The starting design was an antibody Fv modelled against the ribonuclease P protein component of an Anaerolineae bacterium. It sat across the target's C-terminal tail and neighbouring helices, with the heavy chain (HC) supplying most of the interface and the light chain (LC) the remainder.

Target: MRRDWRLRRRADFQRLRLNGRTVRLPTLVLSLIGNGSEQNRYGVIVSKQIGGAVVRNRVRRRLREVLRMLHPYLKTGFDMALIARVGIVERPYAELQRTVIELTRRAGLLQESML

Starting design: VH: EVQLLESGGGLVQPGGSLRLSCAASGFTFDSDIEAWVRQAPGKGLEWVSLLYVGIEYTYYADSVKGRFTISRDNSKNTLFLQMNRLRVEDTAVYFCVRRLISGNELQLLWGRGTLVTVSS VL: DIQMTQSPSTLSASVGDRVTMTCRASQTVRRDVAWYQQKPGKAPKLLIYQASKLASGIPSRFSGSGSGTEFTLTISSLQPDDVATYYCQQSYSGSTFGLGTKVEIK

Backbone model:
Amino acid sequence: MRRDWRLRRRADFQRLRLNGRTVRLPTLVLSLIGNGSEQNRYGVIVSKQIGGAVVRNRVRRRLREVLRMLHPYLKTGFDMALIARVGIVERPYAELQRTVIELTRRAGLLQESML
Amino acid sequence: EVQLLESGGGLVQPGGSLRLSCAASGFTFDSDIEAWVRQAPGKGLEWVSLLYVGIEYTYYADSVKGRFTISRDNSKNTLFLQMNRLRVEDTAVYFCVRRLISGNELQLLWGRGTLVTVSS
Amino acid sequence: DIQMTQSPSTLSASVGDRVTMTCRASQTVRRDVAWYQQKPGKAPKLLIYQASKLASGIPSRFSGSGSGTEFTLTISSLQPDDVATYYCQQSYSGSTFGLGTKVEIK
Repeated sequence: MRRDWRLRRRADFQRLRLNGRTVRLPTLVLSLIGNGSEQNRYGVIVSKQIGGAVVRNRVRRRLREVLRMLHPYLKTGFDMALIARVGIVERPYAELQRTVIELTRRAGLLQESML
Repeated sequence: EVQLLESGGGLVQPGGSLRLSCAASGFTFDSDIEAWVRQAPGKGLEWVSLLYVGIEYTYYADSVKGRFTISRDNSKNTLFLQMNRLRVEDTAVYFCVRRLISGNELQLLWGRGTLVTVSS
Repeated sequence: DIQMTQSPSTLSASVGDRVTMTCRASQTVRRDVAWYQQKPGKAPKLLIYQASKLASGIPSRFSGSGSGTEFTLTISSLQPDDVATYYCQQSYSGSTFGLGTKVEIK
């Protein structure tokens, strides 16, 4: 995932937490807010409940890859974060992709046209 | 010059079926979204369906949902539209459209269109 | 359903004139508006996307502006090759086209 697509600042994550809209599925939560620019920014949040550092980093890498693949198909101008829940660790990549697609669909983030 | 060529149009009775195809002549560019857009004679444009090439997600206009199916044969780089339970109001020229993967400027490639006539 | 209302339905102007046409959305579509040119018997051609971005290969005499519910397409100096019907499209929620503005030369 490109560095200019990443949410990094604590203030940006706090704005999502305080003011963002949330869409939930059993293993994964999406938080989103408009950012006033033409560029999407993405974050991935994995709590210590998920597992040790190796497990958490693997979950982050897999979810970031799903977001990279979806990036061309998402509406622009949003900050968003995926929040991993405990049941996500054992999921196949194809199931992770379907789950993120459904979250973004329910959030109204998928492009429904070519532009 | 790269061209998209639609085929499979024609005259069909209400309730019938047609399958449209869209193939690229001399095509060398990848696309990330492919779609069908229709235009009734003397009328404006109506988008029909789209397909995300990289993630195999599909979307349909309400007017065709449940009756039309968009699909792609990746090996032949060919887009399809299966049209079932056709109605008179489906009469239109059907265009295939591809969004090309390019740098900073958005580029769409359009076919020439194929006429579908639904009439008794 | 978001309706896109184009005006005027027909516009006549002389070569060299500045031409402006409008598109109004029934609710906000942010900046998710595109403009297309279509000549009889041909496929549409993308001119403008995201309200104001010029598509690849389009002459700079074409420009777009607007956000929310009001959008304009401008041709700074009309050329004979610009005789066509022009459509706007919103892509904020689904996809809806306007009914078109036909541009003619006097």

All structures were predicted, and the binding outcomes were computed from them, not measured. Numbering is sequential along each chain, and residues without an HC or LC label belong to the target.

HC Asp32, HC Ile33 and the CDR-H2 loop surrounded Tyr73, while CDR-H3 lay against Met114 and Leu115 in the tail. HC Arg99 bridged these patches through hydrogen bonds to the backbones of Pro72 and Met114.

Step 1 changed HC tyrosine 57 to phenylalanine and HC tyrosine 59 to phenylalanine. The former had touched Ile101, Arg105 and Leu110, the latter Glu112. The pair was expected to leave binding as it was and was not kept. HC Phe57 lost Arg105 while HC Phe59 gained Leu110, changes that may have cancelled.

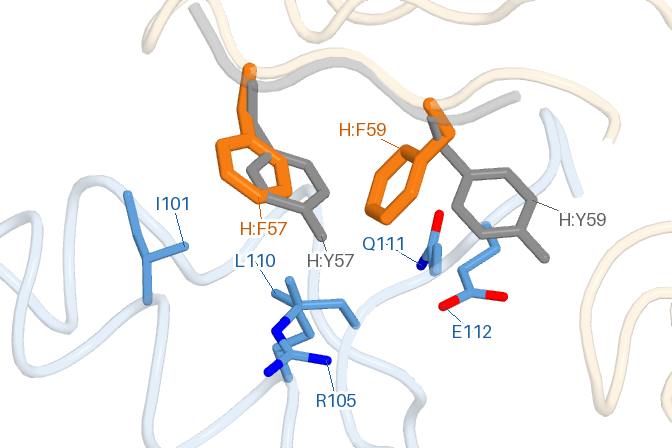
HC tyrosines 57 and 59 to phenylalanine, with old side chains gray, new ones orange, and target Ile101, Arg105, Leu110, Gln111 and Glu112 blue. Here and below, any dashes link polar atoms that lie close in one sampled model; a bond that most other predictions lack is treated as absent in the text.

Step 2 changed HC aspartate 32 to tryptophan. The aspartate had rested against Tyr73 and bonded to it through its backbone. With this mutation, the binder likely ranked far below the current lead, still the starting design. Tryptophan kept the hydrogen bond but leaned on Pro72, whose bond to HC Arg99 disappeared, suggesting that the large ring crowded this spot.

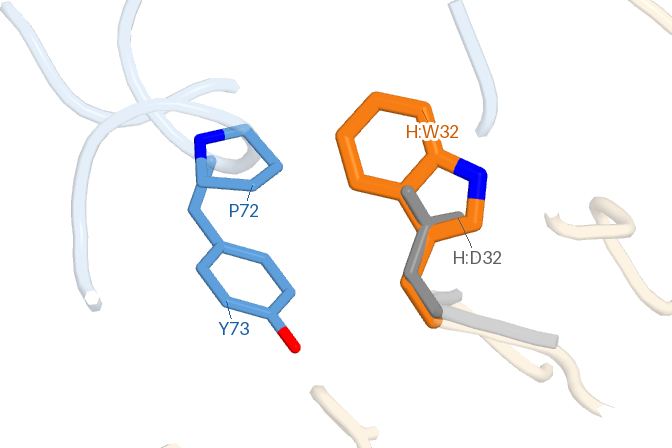
HC aspartate 32 to tryptophan, beside Pro72 and Tyr73.

Step 3 combined HC aspartate 32 to phenylalanine, at the same Tyr73 contact, with LC serine 93 to asparagine, where serine had grazed Glu112. Afterwards, predicted affinity was far lower. No reliable pose emerged, so contacts could not explain the loss.

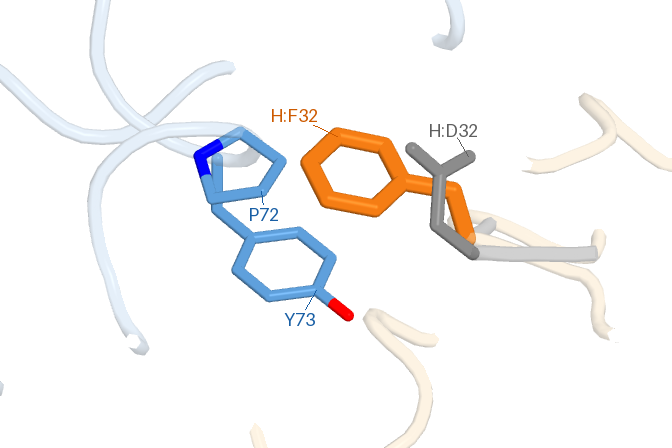
HC aspartate 32 to phenylalanine, laid onto the earlier pose beside Pro72 and Tyr73.

Step 4 changed HC aspartate 32 to isoleucine, again altering a neighbour of Tyr73. This was expected to weaken binding greatly. Isoleucine touched Pro72 and Tyr73, but HC Arg99 again lost its bond to Pro72. Even a nonaromatic hydrophobic group seemed to disturb the site.

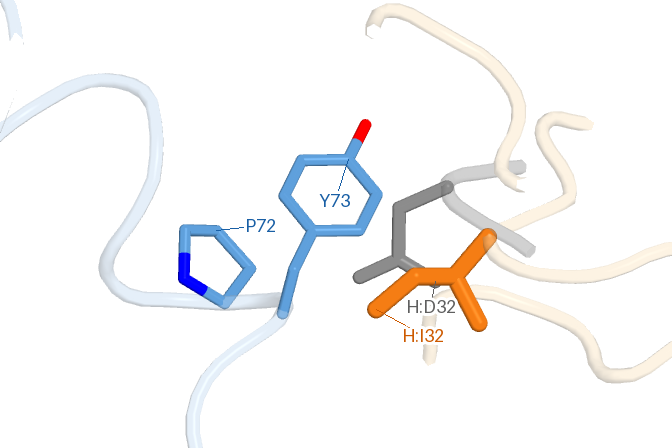
HC aspartate 32 to isoleucine, beside Pro72 and Tyr73.

Step 5 changed only HC tyrosine 59 to phenylalanine, where tyrosine had lain against Glu112. With it, the binder likely ranked above the starting design, and it became the current lead. The ring kept Glu112 and added Leu110, so removing the hydroxyl probably suited this partly nonpolar surface. By inference, the HC Tyr57 mutation had offset that benefit in step 1.

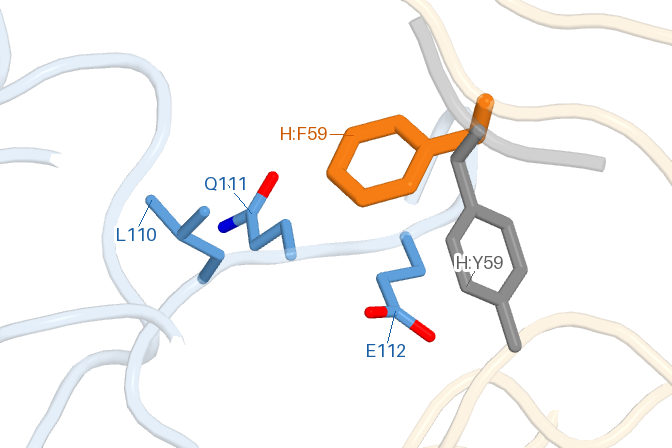
HC tyrosine 59 to phenylalanine, with Leu110, Gln111 and Glu112.

Step 6 paired HC glycine 54 to valine with LC serine 91 to phenylalanine. The glycine backbone had bonded to Tyr73, and the serine had brushed Ser113 and Leu115. After these mutations, computed affinity was far lower. LC Phe91 met Leu115, but HC Val54 and HC Asp32 lost their bonds to Tyr73, and HC Arg99 its bond to Pro72. Branched valine may have strained the loop, though neither mutation was tested alone.

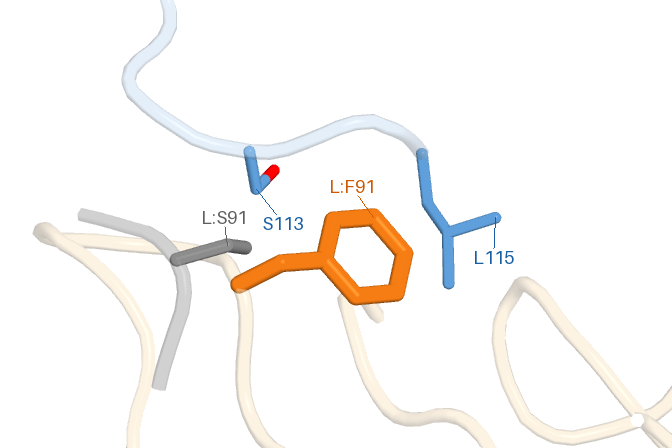
LC serine 91 to phenylalanine, with Ser113 and Leu115.

Step 7 changed HC leucine 108 to lysine and LC glycine 94 to serine. Leucine had contacted Met114 and Leu115, and the glycine backbone had bonded to Glu112. The pair was expected to weaken binding. Lysine added a hydrogen bond to the Met114 backbone and serine one to Arg105, but HC Ala35 and HC Leu50 lost contacts with the tail. Placing a charge among nonpolar groups may have outweighed the new bonds.

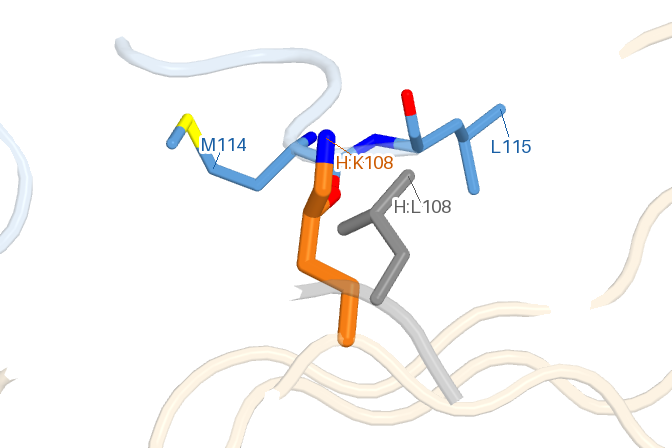
HC leucine 108 to lysine, with Met114 and Leu115 and the old binder laid onto the new pose.

Step 8 changed HC glycine 54 to lysine and LC glycine 94 to proline, at backbone bonds to Tyr73 and Glu112 respectively. With both, the binder likely ranked alongside the current lead, which was retained. Lysine preserved its bond and lay along Met69 and Tyr73, whereas proline, which has no amide hydrogen, lost the Glu112 bond. Gain and loss perhaps balanced.

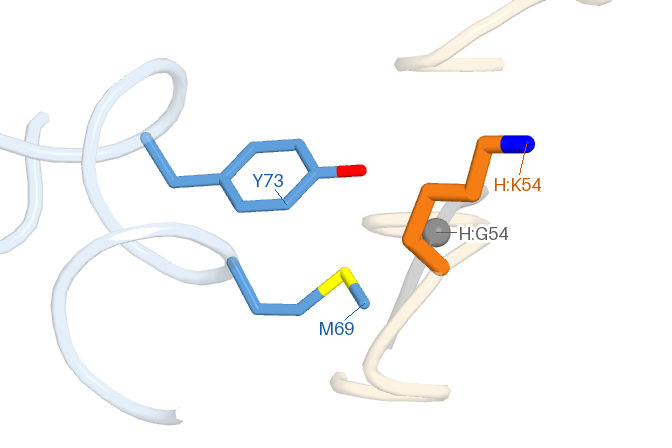
HC glycine 54 to lysine, with Met69 and Tyr73.

Step 9 combined HC tyrosine 52 to glycine with LC serine 91 to alanine. Tyrosine had touched Tyr73 and Leu110 and bonded to the Gln111 backbone, while serine had skimmed the tail. Afterwards, predicted affinity was lower. Alanine reached Leu115, but glycine scarcely met Tyr73, and the space left by the ring was the more plausible cause.

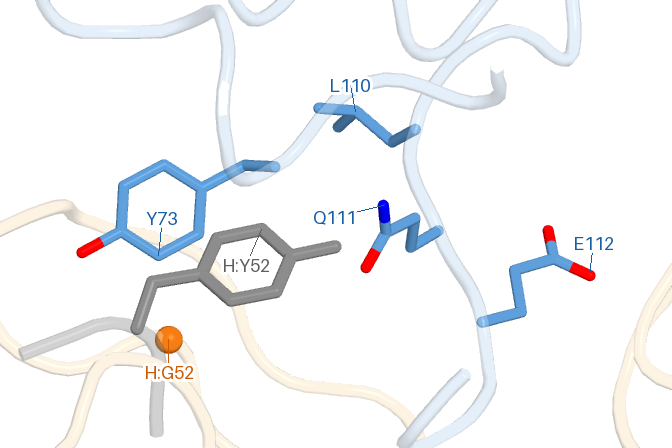
HC tyrosine 52 to glycine, with Tyr73, Leu110, Gln111 and Glu112.

Step 10 changed HC aspartate 32 to tyrosine and LC glycine 94 to histidine, replacing partners of Tyr73 and Glu112 respectively. This was expected to weaken binding sharply. Histidine kept the backbone bond to Glu112. Tyrosine pressed on Pro72 and Tyr73, and HC Arg99 lost its Pro72 bond, a pattern that implicated HC position 32 again.

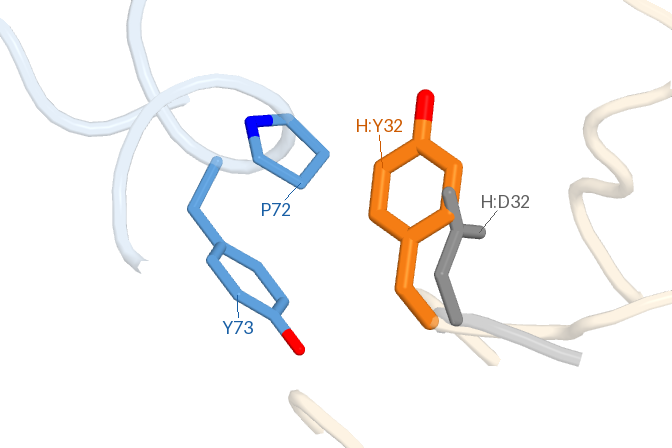
HC aspartate 32 to tyrosine, beside Pro72 and Tyr73.

Step 11 paired HC tyrosine 52 to leucine with LC valine 29 to isoleucine. Tyrosine had engaged Tyr73, Leu110 and Gln111, whereas valine had no stable target contact. With these mutations, the binder likely ranked above the current lead, and both were carried forward. Leucine kept only Tyr73, while HC Ile55 gained Met69 and HC Tyr57 touched Arg105. Better packing may have outweighed lost hydrogen bonds to Tyr73 and Gln111. LC Ile29 made no lasting contact, but an indirect contribution could not be excluded.

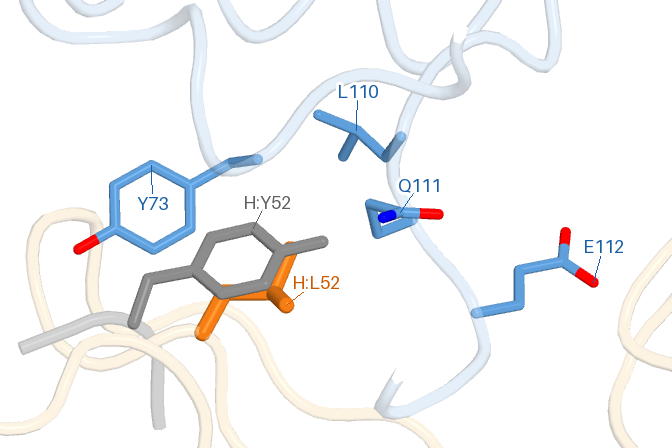
HC tyrosine 52 to leucine, with Tyr73, Leu110, Gln111 and Glu112.

Step 12 changed HC glutamate 56 to glycine and LC serine 95 to glycine. Glutamate had no consistent partner on the target, and serine had grazed Ser113. Afterwards, modelled affinity was about the same, so neither was kept. Neither glycine engaged the target, and new contacts from LC Ser91 to Ser113 and Leu115 brought no evident benefit.

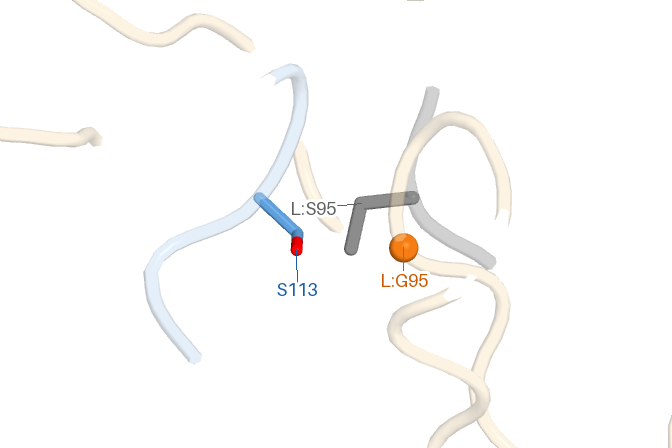
LC serine 95 to glycine, near Ser113.

Step 13 combined HC isoleucine 33 to valine with HC glycine 54 to lysine. Isoleucine had touched Tyr73, Gln111 and Met114, and glycine had bonded to Tyr73. The pair was expected to leave binding about level and was set aside. Valine gave up Gln111 while lysine added packing against Met69 and Tyr73, possibly an even exchange.

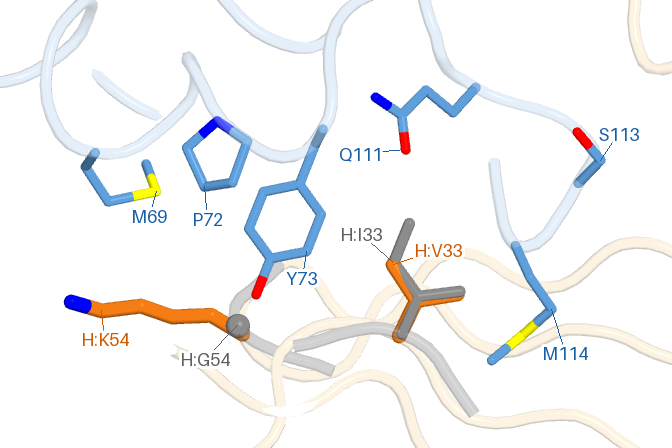
HC isoleucine 33 to valine and HC glycine 54 to lysine, with Met69, Pro72, Tyr73, Gln111, Ser113 and Met114.

Step 14 tested HC glycine 54 to lysine alone, at the backbone bond to Tyr73. With it, the binder likely ranked alongside the current lead, which stood. Lysine kept the bond and touched Tyr73, so the position apparently tolerated a flexible side chain without profiting from it.

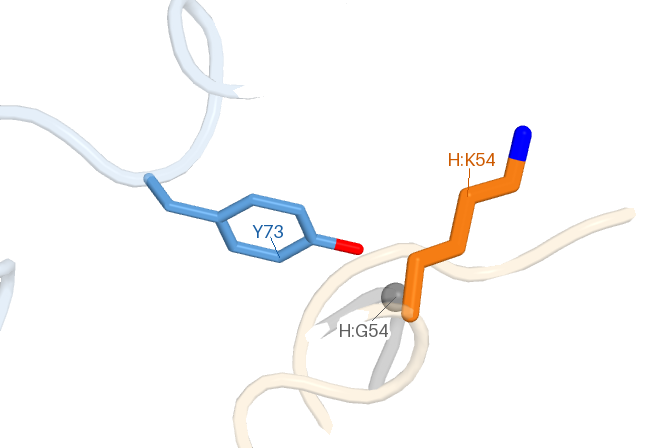
HC glycine 54 to lysine, beside Tyr73.

Step 15 changed HC leucine 52 to aspartate, where leucine had rested on Tyr73. After this mutation, predicted affinity was far lower. The pose was too uncertain to interpret, but burying a carboxylate against an aromatic ring would plausibly be costly.

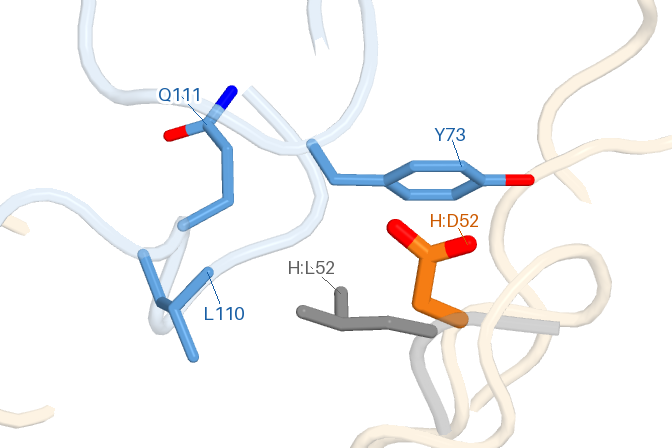
HC leucine 52 to aspartate, laid onto the earlier pose with Tyr73, Leu110 and Gln111.

Step 16 changed LC lysine 53 to arginine and LC serine 95 to glycine. Lysine had formed a salt bridge with Glu38, and serine had brushed Ser113. The pair was expected to leave binding much as it was and was not adopted. Arginine kept the bridge and glycine stayed marginal, which probably explained the similar result.

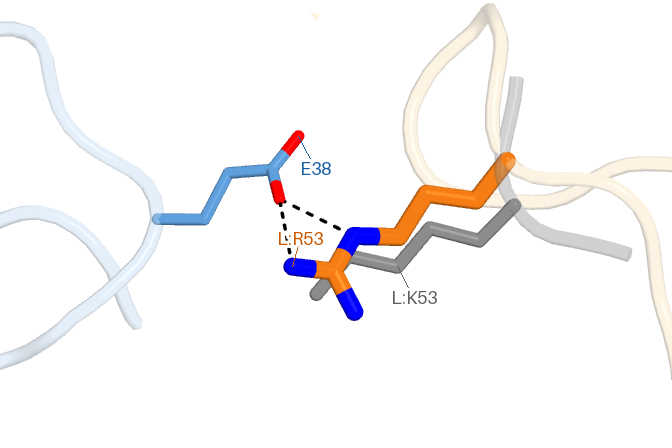
LC lysine 53 to arginine, with Glu38.

The best design overall came from step 11 and carried HC tyrosine 52 to leucine, HC tyrosine 59 to phenylalanine and LC valine 29 to isoleucine. It was predicted to bind far better than the start, with a confidently modelled interface.

Final design: VH: EVQLLESGGGLVQPGGSLRLSCAASGFTFDSDIEAWVRQAPGKGLEWVSLLLVGIEYTFYADSVKGRFTISRDNSKNTLFLQMNRLRVEDTAVYFCVRRLISGNELQLLWGRGTLVTVSS VL: DIQMTQSPSTLSASVGDRVTMTCRASQTIRRDVAWYQQKPGKAPKLLIYQASKLASGIPSRFSGSGSGTEFTLTISSLQPDDVATYYCQQSYSGSTFGLGTKVEIK

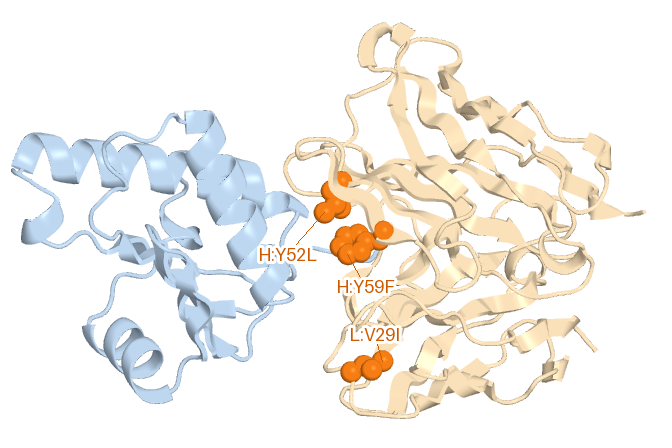
The final complex, with the target pale blue, the binder pale orange and the side chains that differ from the start as orange spheres.

The predictions favored a binder that held both Tyr73 and the tail, largely through nonpolar packing. They supported phenylalanine at HC position 59 beside Glu112, tyrosine at HC position 57, and a hydrophobic side chain against Tyr73 at HC position 52, where the best design had leucine and variants with glycine or aspartate fell back. They also favored retaining HC Asp32 and the bond from HC Arg99 to Pro72, along with HC Ile55 against the helices and HC Leu108 against Met114 and Leu115. Glycine or lysine preserved the backbone bond at HC position 54, and lysine or arginine at LC position 53 could pair with Glu38. The predictions argued most clearly against aromatic or branched hydrophobic residues at HC position 32 and aspartate at HC position 52. On the weaker evidence of paired mutations, they also disfavored HC Val54, LC Phe91, HC Lys108 and LC Ser94.